Engineer: What are we working with?

Analyst: The target is a heavy-metal-associated domain-containing protein from a Flavobacteriales bacterium, possibly shown as one domain only. The binder is a 93-residue minibinder built from three helices.

Target sequence: MKHLFLSLVLVGSLPALAQDDKKNASLDIHTTSVCGMCEETIESELIYEKGVKSVDLDLETSVIHVQYDPRKTDPDKVRLAVTRLGYGADGLPADPKAFADLPACCQKEGCGQPKEH

Starting binder: GLIERIEEIIEIVEQIIEIVIIILETGPSKEVIEIIIETLERLREIVDEGIDFLRREHKNLPRKEALYVLQRLQENEDQLDSLLDIFEERRSQ

Predicted structure:
Amino acid sequence: MKHLFLSLVLVGSLPALAQDDKKNASLDIHTTSVCGMCEETIESELIYEKGVKSVDLDLETSVIHVQYDPRKTDPDKVRLAVTRLGYGADGLPADPKAFADLPACCQKEGCGQPKEH
Amino acid sequence: GLIERIEEIIEIVEQIIEIVIIILETGPSKEVIEIIIETLERLREIVDEGIDFLRREHKNLPRKEALYVLQRLQENEDQLDSLLDIFEERRSQ
Repeated sequence: MKHLFLSLVLVGSLPALAQDDKKNASLDIHTTSVCGMCEETIESELIYEKGVKSVDLDLETSVIHVQYDPRKTDPDKVRLAVTRLGYGADGLPADPKAFADLPACCQKEGCGQPKEH
Repeated sequence: GLIERIEEIIEIVEQIIEIVIIILETGPSKEVIEIIIETLERLREIVDEGIDFLRREHKNLPRKEALYVLQRLQENEDQLDSLLDIFEERRSQ
């Protein structure tokens, strides 16, 4: 409980300072992922790429919304990281070995896709 | 466990950062500035090593705890980079 209170106070103060535009840039990556399993994999793995600060995959549009530190990485490196996970990124093909290692449902076109979508 | 050891190191790093901020407010001599720059550079290496370790090993760690530790290390990284910029500017004056 003390940790939550301390974290809340620090977040209120530090995020304003830490969100200097020099340290934050946005990138939208169109991927081939369309299901919840693929979303969890991308979001839980891509966050560890150097310079990546946040990852949010929109399942409806198959767009990965990335916040990153442009002093530490760049859009091409982030796209390549997505392809190393086995997913396409803005027309870059997935790494074939990584794709083959995905669960079978993630290897299908429209993985886990609802019938109407 | 291993996450607890990393958290202990993070707490030490954060305490040193707090002390450095206090020293900055005192108007330190150029000799003190040099020592602090060296200290900040060593802390930056420790933080980088922690992030690299999580990058390699996070799948072997509890997911929520690894993400929490990563977030703290990333915040420390930003603070250290900012402090280095400040002290390097003071050194050149």

Engineer: What does the site look like?

Analyst: It mixes a small greasy patch with a lot of charge. The target's Ile47 and Tyr48 sit beside the acids Glu43 and Glu45, and around them lie Lys23, Lys50, Lys53, Arg71 and Lys72, with Asp69 among the bases. In the starting binder, Leu54, His58, Leu67 and Leu70 pack on Tyr48, while Asp78 and Asp81 pair with the bases. Every structure and every effect on binding here comes from a prediction model's assessment of the interface, not from an experiment, so whether any of these designs really binds is unknown.

Engineer: Start with R55Y/D78E. Position 55 is on helix 2 and position 78 on helix 3. One mutation swaps a charge for an aromatic ring; the other only lengthens an acid.

Analyst: Predicted affinity is lower, so the starting binder remains the working design. Before the change, Arg55 forms a salt bridge with the target's Glu49 but sits near Arg84, a like charge. Asp78 forms one with Lys53, near the acidic Asp69. The mutant has no reliably placed interface, so its new contacts can't be read. Tyr55 cannot replace the lost positive charge, which may contribute, but the two mutations aren't separated.

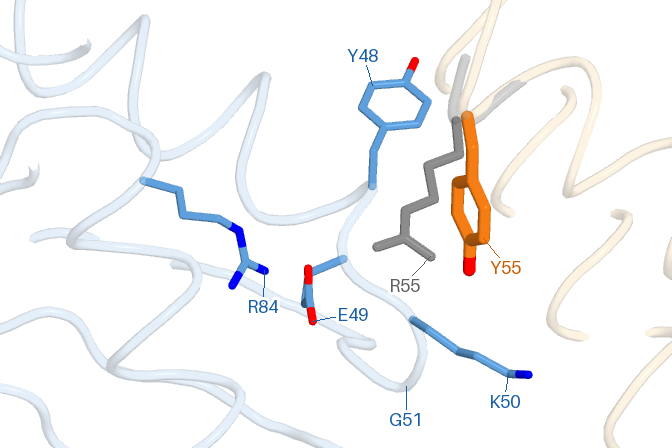
Close-up of R55Y, with the old side chain in gray, the new one in orange and the target's Tyr48, Glu49, Lys50, Gly51 and Arg84 in blue. Here and below, any dashes link polar atoms that lie close in one sampled model; the text counts only contacts that most of the models share.

Engineer: Next is K59N/D78Y, which removes a charge from the loop after helix 2 and another from helix 3.

Analyst: This mutant also has lower predicted affinity, and the working design is unchanged. Lys59 starts with a salt bridge to the target's Glu45, and Asp78 with one to Lys53. Neither Asn nor Tyr carries a charge to keep those pairs, which probably hurts. The model doesn't settle on a binding pose, so what replaces them is unclear.

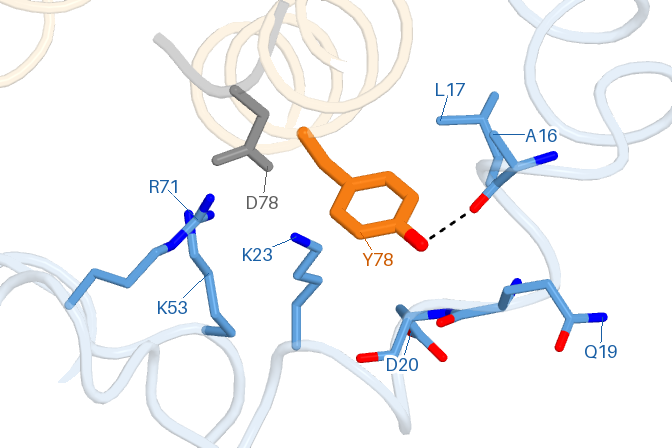
Close-up of D78Y, with the target's Leu17, Lys23, Lys53 and Arg71 among the residues drawn.

Engineer: What about D48E/R63Q? Position 48 is on helix 2 and keeps its charge; position 63, on helix 3, loses one.

Analyst: Predicted affinity is higher, and this mutant becomes the working design. Asp48 makes only slight contact with the target's Lys50, whereas Glu48 forms a salt bridge with Lys72. Arg63 grazes Glu40 and Ser44, and Gln63 has no lasting contact. The longer acid's new charge pair plausibly helps, but the binder also shifts, and the pair of mutations shares the credit.

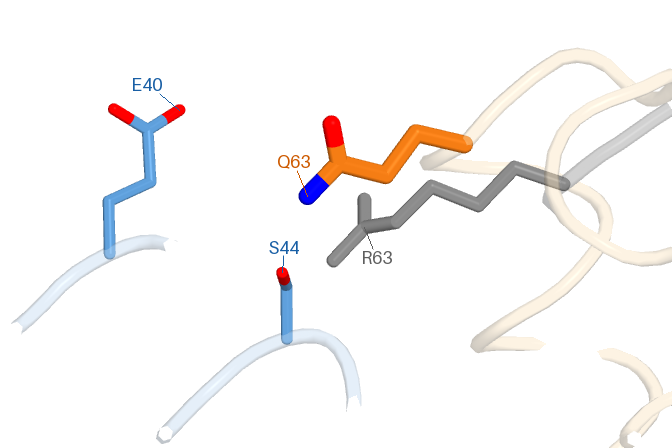
Close-up of R63Q beside the target's Glu40 and Ser44.

Engineer: R55I goes back to position 55, this time alone and with a greasy, branched side chain.

Analyst: Predicted affinity is higher again, so Ile55 is carried forward. In the previous pose, Arg55 hydrogen-bonds to the backbone of the target's Tyr48 and packs on Tyr48 and Lys50. Ile55 keeps only the packing on Lys50. Elsewhere, binder Asp52 gains a salt bridge with Lys50, while Leu54, His58 and Lys59 lose contacts with Tyr48 or Glu45. One plausible reason is that removing a positive charge near Lys50 suits this spot, though the contact list alone wouldn't predict the gain.

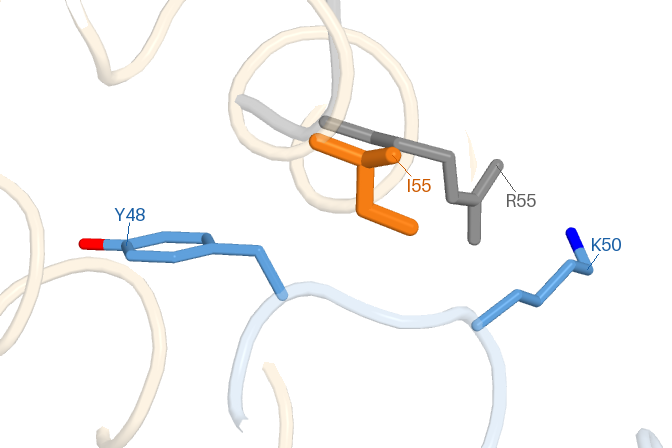
Close-up of R55I, with the old binder laid onto the new pose and the target's Tyr48 and Lys50 drawn.

Engineer: Now Q63M/D85M, two methionines on helix 3.

Analyst: Predicted affinity is essentially unchanged, and the working design stays. Residue 63 only brushes the target either way: Gln63 touches Ser44 and Tyr48, Met63 touches Glu40 and Ser44. Asp85 gives up a salt bridge with Lys23, but it also sat near the like-charged Asp20. Binder Asp81 now pairs with Lys23, which may offset the loss.

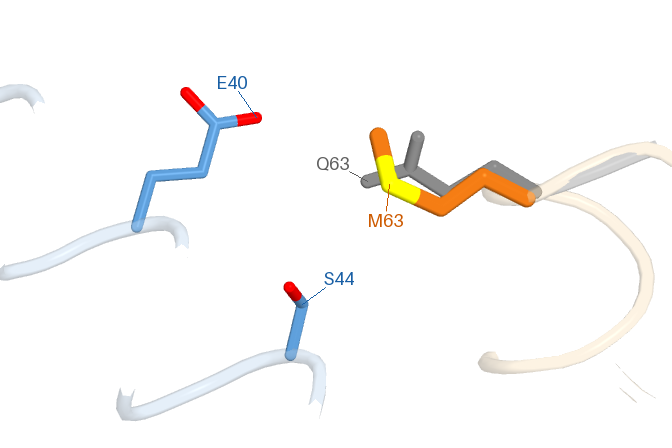
Close-up of Q63M, with the old binder laid onto the new pose and the target's Glu40 and Ser44 drawn.

Engineer: K59E/A66E puts an acid in the loop and another on helix 3, facing Tyr48.

Analyst: Predicted affinity is much lower, so neither mutation is kept. Lys59 has a light contact with the target's Glu45; Glu59 has no steady one. Glu66 packs on Tyr48, where Ala66 merely touched it, and His58 regains a hydrogen bond to Glu45. Those gains don't rescue the mutant. Adding negative charge near an acidic stretch of the target is a likely problem, but the data don't say which Glu does the damage.

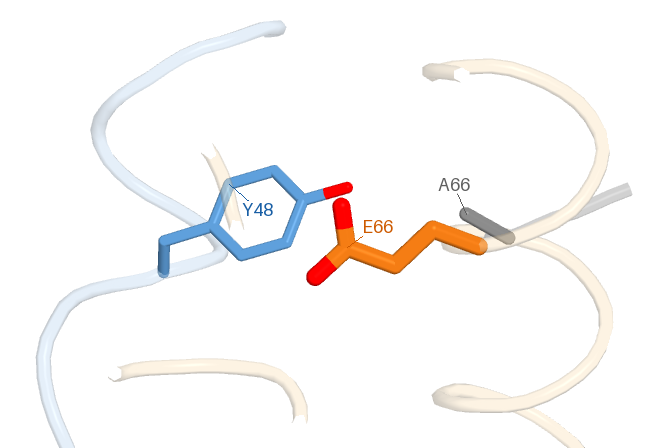
Close-up of A66E beside the target's Tyr48.

Engineer: I21T/L67R touches helix 1 and the middle of helix 3. Both replace greasy side chains with polar ones.

Analyst: Predicted affinity falls sharply, and the working design holds. Ile21 only skims the target's Leu17. Leu67 does more: it packs on Ile47, and its backbone hydrogen-bonds to Tyr48. With Arg67 in place there is no dependable pose to inspect. A charged side chain is a poor match for Ile47, which may be the cause, but this mutant can't separate the two positions.

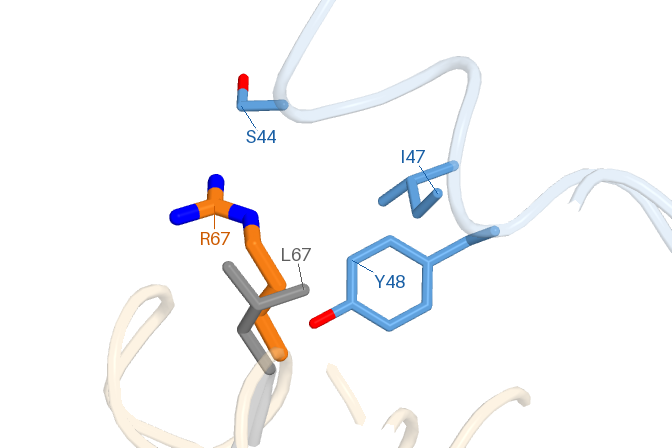
Close-up of L67R, with the variant laid onto the earlier design's pose and the target's Ser44, Ile47 and Tyr48 drawn.

Engineer: H58F, in the loop, trades one aromatic ring for another.

Analyst: It comes out with much lower predicted affinity, so His58 stays. His58 packs on the target's Tyr48, and Phe could in principle do the same. Instead the model loses confidence in the whole arrangement. Phe lacks histidine's polar ring atoms, which may matter so close to Glu45, but the contacts don't really explain so large a drop.

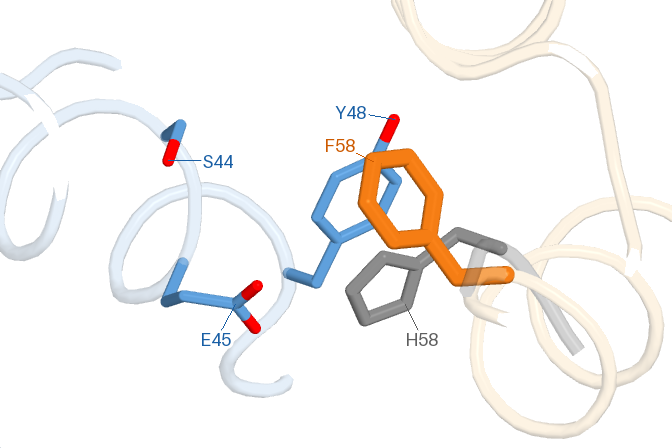
Close-up of H58F, with the variant laid onto the earlier design's pose and the target's Ser44, Glu45 and Tyr48 drawn.

Engineer: E48M tests the acid at position 48 by itself.

Analyst: Predicted affinity is far lower, and Glu48 is retained. In the working design it forms a salt bridge with the target's Lys50. Met48 packs on Lys72 instead, and binder Leu67 loses its packing on Ile47 as the pose moves. An uncharged side chain can't pair with a lysine, and that is the likeliest reason.

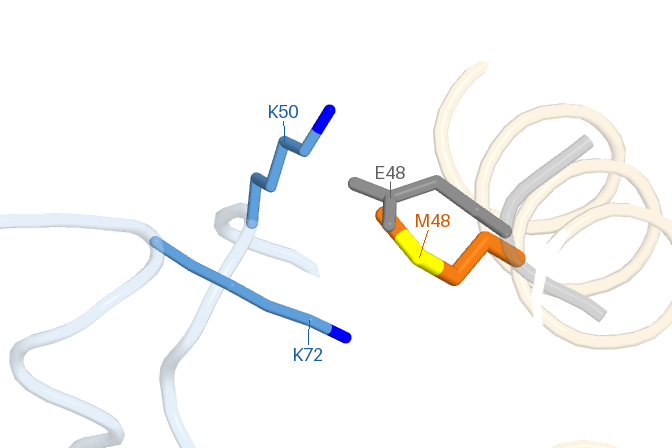
Close-up of E48M beside the target's Lys50 and Lys72.

Engineer: K59R/D78Y keeps the positive charge in the loop but brings tyrosine back at position 78.

Analyst: Predicted affinity is lower, so the working design keeps Lys59 and Asp78. Arg59 does form a salt bridge with the target's Glu45, where Lys59 only grazed it. Tyr78, however, gives up Asp78's salt bridge with Lys53 and packs on Ala18. Losing that charge pair probably outweighs the gain in the loop, though the two changes are made together.

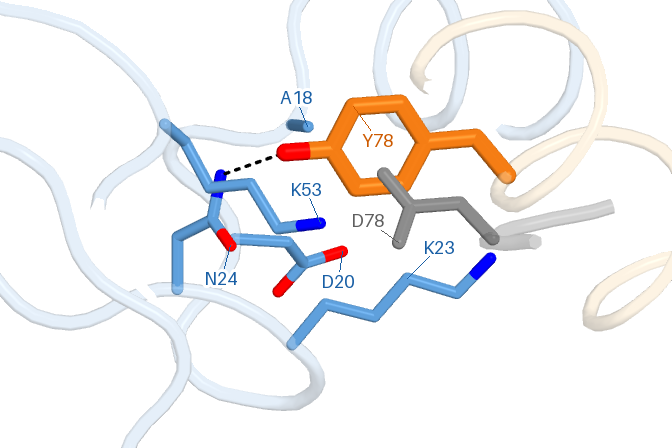
Close-up of D78Y, with the target's Ala18, Lys23, Asn24 and Lys53 among the residues drawn.

Engineer: L54K/Q79R adds two positive charges, one on helix 2 and one on helix 3.

Analyst: The mutant has far lower predicted affinity and is dropped. Leu54 lightly touches the target's Tyr48, and Gln79 has no steady contact, so little is lost directly. The new pose is too uncertain to interpret. Extra positive charge on a binder facing several lysines is a reasonable suspect, but neither mutation can be blamed alone.

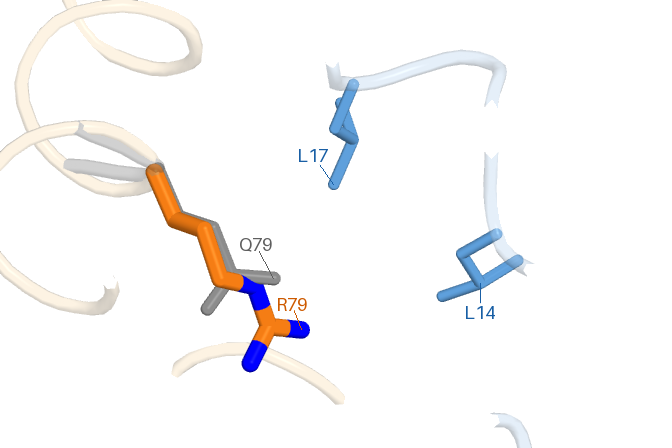
Close-up of Q79R, with the variant laid onto the earlier design's pose and the target's Leu14 and Leu17 drawn.

Engineer: I21T returns, now without a partner.

Analyst: Predicted affinity is about the same, and the working design doesn't change. Ile21 has only a faint contact with the target's Leu17, and Thr21 has none that lasts. With so little contact at stake, a small polar residue is tolerated. That makes L67R the likelier source of the collapse when the two were combined.

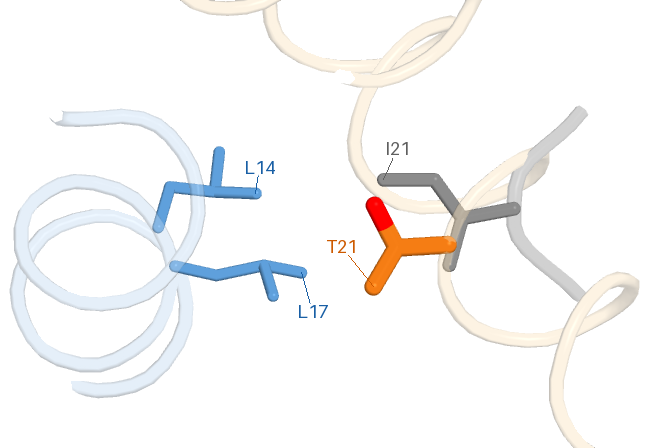
Close-up of I21T beside the target's Leu14 and Leu17.

Engineer: Q74N shortens a polar side chain on helix 3.

Analyst: Predicted affinity is higher, and Asn74 joins the working design. Gln74's side chain hydrogen-bonds to the backbone of the target's Val52. In Asn74, the residue's own backbone hydrogen-bonds to Lys53 instead, and the packing on Lys53 remains. Ile55 and Leu67 now pack on Tyr48, although Leu67 leaves Ile47. The shorter side chain may allow a better fit, with the gain spread across the interface.

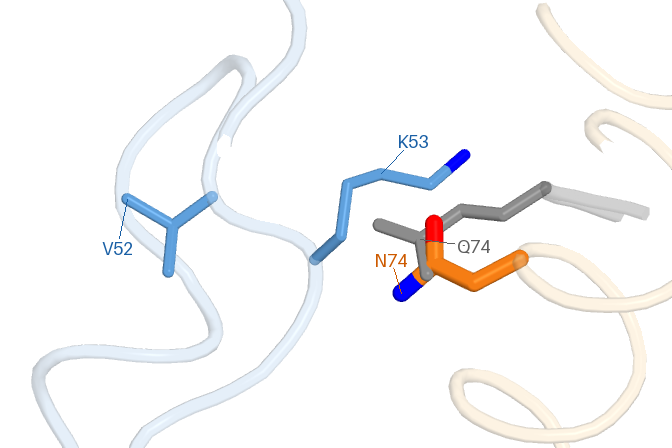
Close-up of Q74N beside the target's Val52 and Lys53.

Engineer: A66S/L70I makes two modest changes on helix 3, a small polar group and a reshaped greasy one.

Analyst: Predicted affinity is higher, so both mutations enter the working design. Ser66 hydrogen-bonds to the target's Tyr48, where Ala66 barely made contact. Ile70 packs on Ile47 and Tyr48, just as Leu70 did. Leu67 gives up its packing on Tyr48. The new hydrogen bond is a plausible contributor, but the mutations are not tested apart.

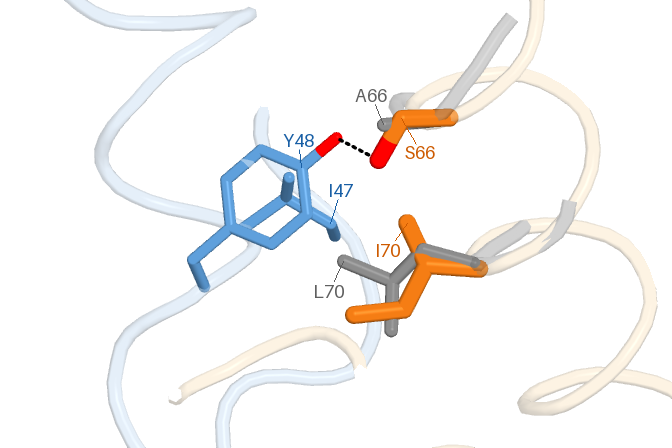
Close-up of A66S and L70I, with the old binder laid onto the new pose and the target's Ile47 and Tyr48 drawn.

Engineer: E25Q/R44M removes one charge from helix 1 and one from helix 2.

Analyst: Predicted affinity barely moves, and the working design stays as it is. Gln25 packs on the target's Leu14, where Glu25 had no steady contact. Met44 removes a like-charge clash with Arg71 and Lys72 but makes no lasting contact of its own. Binder Asp81 also ends up near Asp69, which may cancel some of the benefit.

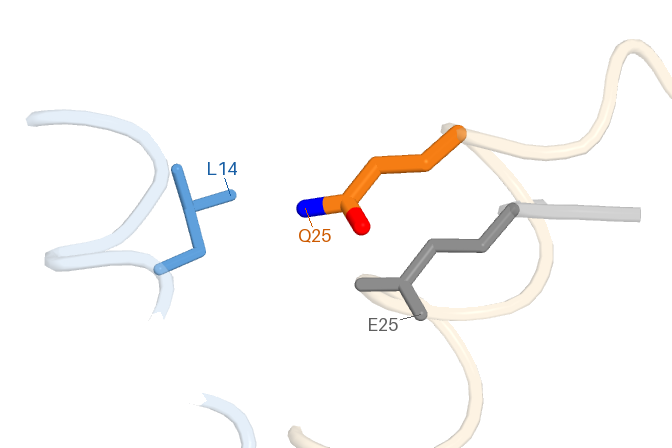
Close-up of E25Q beside the target's Leu14.

Engineer: I55P puts a proline within helix 2.

Analyst: Predicted affinity is much lower, and Ile55 stays. Ile55 packs on the target's Tyr48 and Lys50; with Pro55 the model finds no trustworthy placement. Proline generally disrupts a helix, so the damage probably reaches beyond this one side chain.

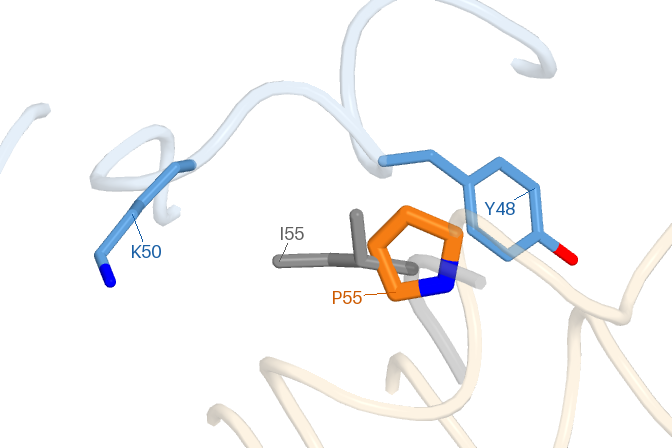
Close-up of I55P beside the target's Tyr48 and Lys50.

Engineer: S66Y/N74P combines a bulky ring and a proline on helix 3.

Analyst: This too has far lower predicted affinity, and the working design is kept. Ser66 hydrogen-bonds to the target's Tyr48, and Asn74 uses its backbone to hydrogen-bond to Lys53. Proline lacks the backbone N–H of other residues and tends to break helices, while tyrosine is far larger than serine. Either could be responsible, and the unsettled pose doesn't show which.

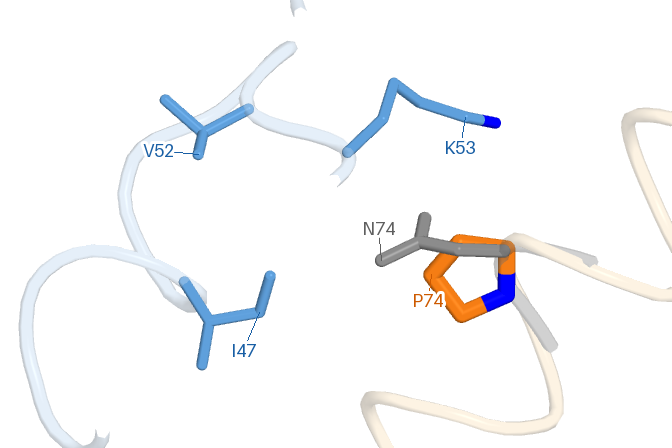
Close-up of N74P, with the variant laid onto the earlier design's pose and the target's Ile47, Val52 and Lys53 drawn.

Engineer: And L67R alone?

Analyst: Predicted affinity is far lower, and Leu67 remains. It packs on the target's Ser44 and hydrogen-bonds to Tyr48 through its backbone. Arg67 again leaves no clear pose. Since this is a single mutation, the loss belongs to position 67, probably because a long charged side chain doesn't suit this closely packed spot.

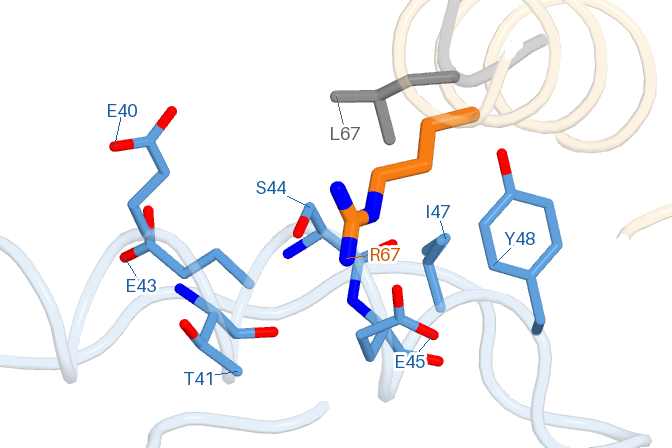
Close-up of L67R, with the variant laid onto the earlier design's pose and the target's Ser44, Glu45, Ile47 and Tyr48 among the residues drawn.

Engineer: So which design finishes on top?

Analyst: The one carrying D48E/R55I/R63Q/A66S/L70I/Q74N. Its predicted affinity is far higher than the starting binder's, and its interface is modelled with confidence.

Final binder: GLIERIEEIIEIVEQIIEIVIIILETGPSKEVIEIIIETLERLREIVEEGIDFLIREHKNLPQKESLYVIQRLNENEDQLDSLLDIFEERRSQ

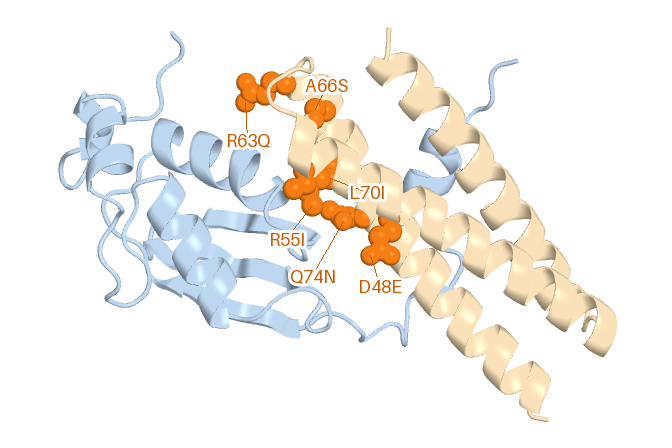
The whole final complex, with the target in pale blue, the binder in pale orange and the side chains that differ from the start as orange spheres.

Engineer: What does this target want from a binder?

Analyst: The predictions favor a greasy and lightly polar center ringed by acids. Around the target's Ile47 and Tyr48, they favor leucine at 67, where arginine fails even alone, and histidine at 58, where phenylalanine fails. Isoleucine at 70 and serine at 66 do well together; at 66, the larger Glu and Tyr appear only in losing pairs. Position 55 favors isoleucine over arginine, and proline there is strongly disfavored.

Engineer: And the charged rim?

Analyst: The target's lysines and Arg71 favor acids. Glu48 matters, since methionine there costs a great deal. Asp78 pairs with Lys53, and every mutant that replaces it does worse, though always alongside another change. Asp52, Glu77 and Asp81 also form salt bridges in the final model but are never mutated. Asn74 beats Gln74 beside Lys53, while proline at 74 appears only in a losing pair. At 59, near Glu45, the predictions give no reason to leave lysine, though its replacements are never tested alone. Positions 21 and 63 look more forgiving. The things to avoid are a charge at 67, lost acids facing the lysines, and proline within the helices.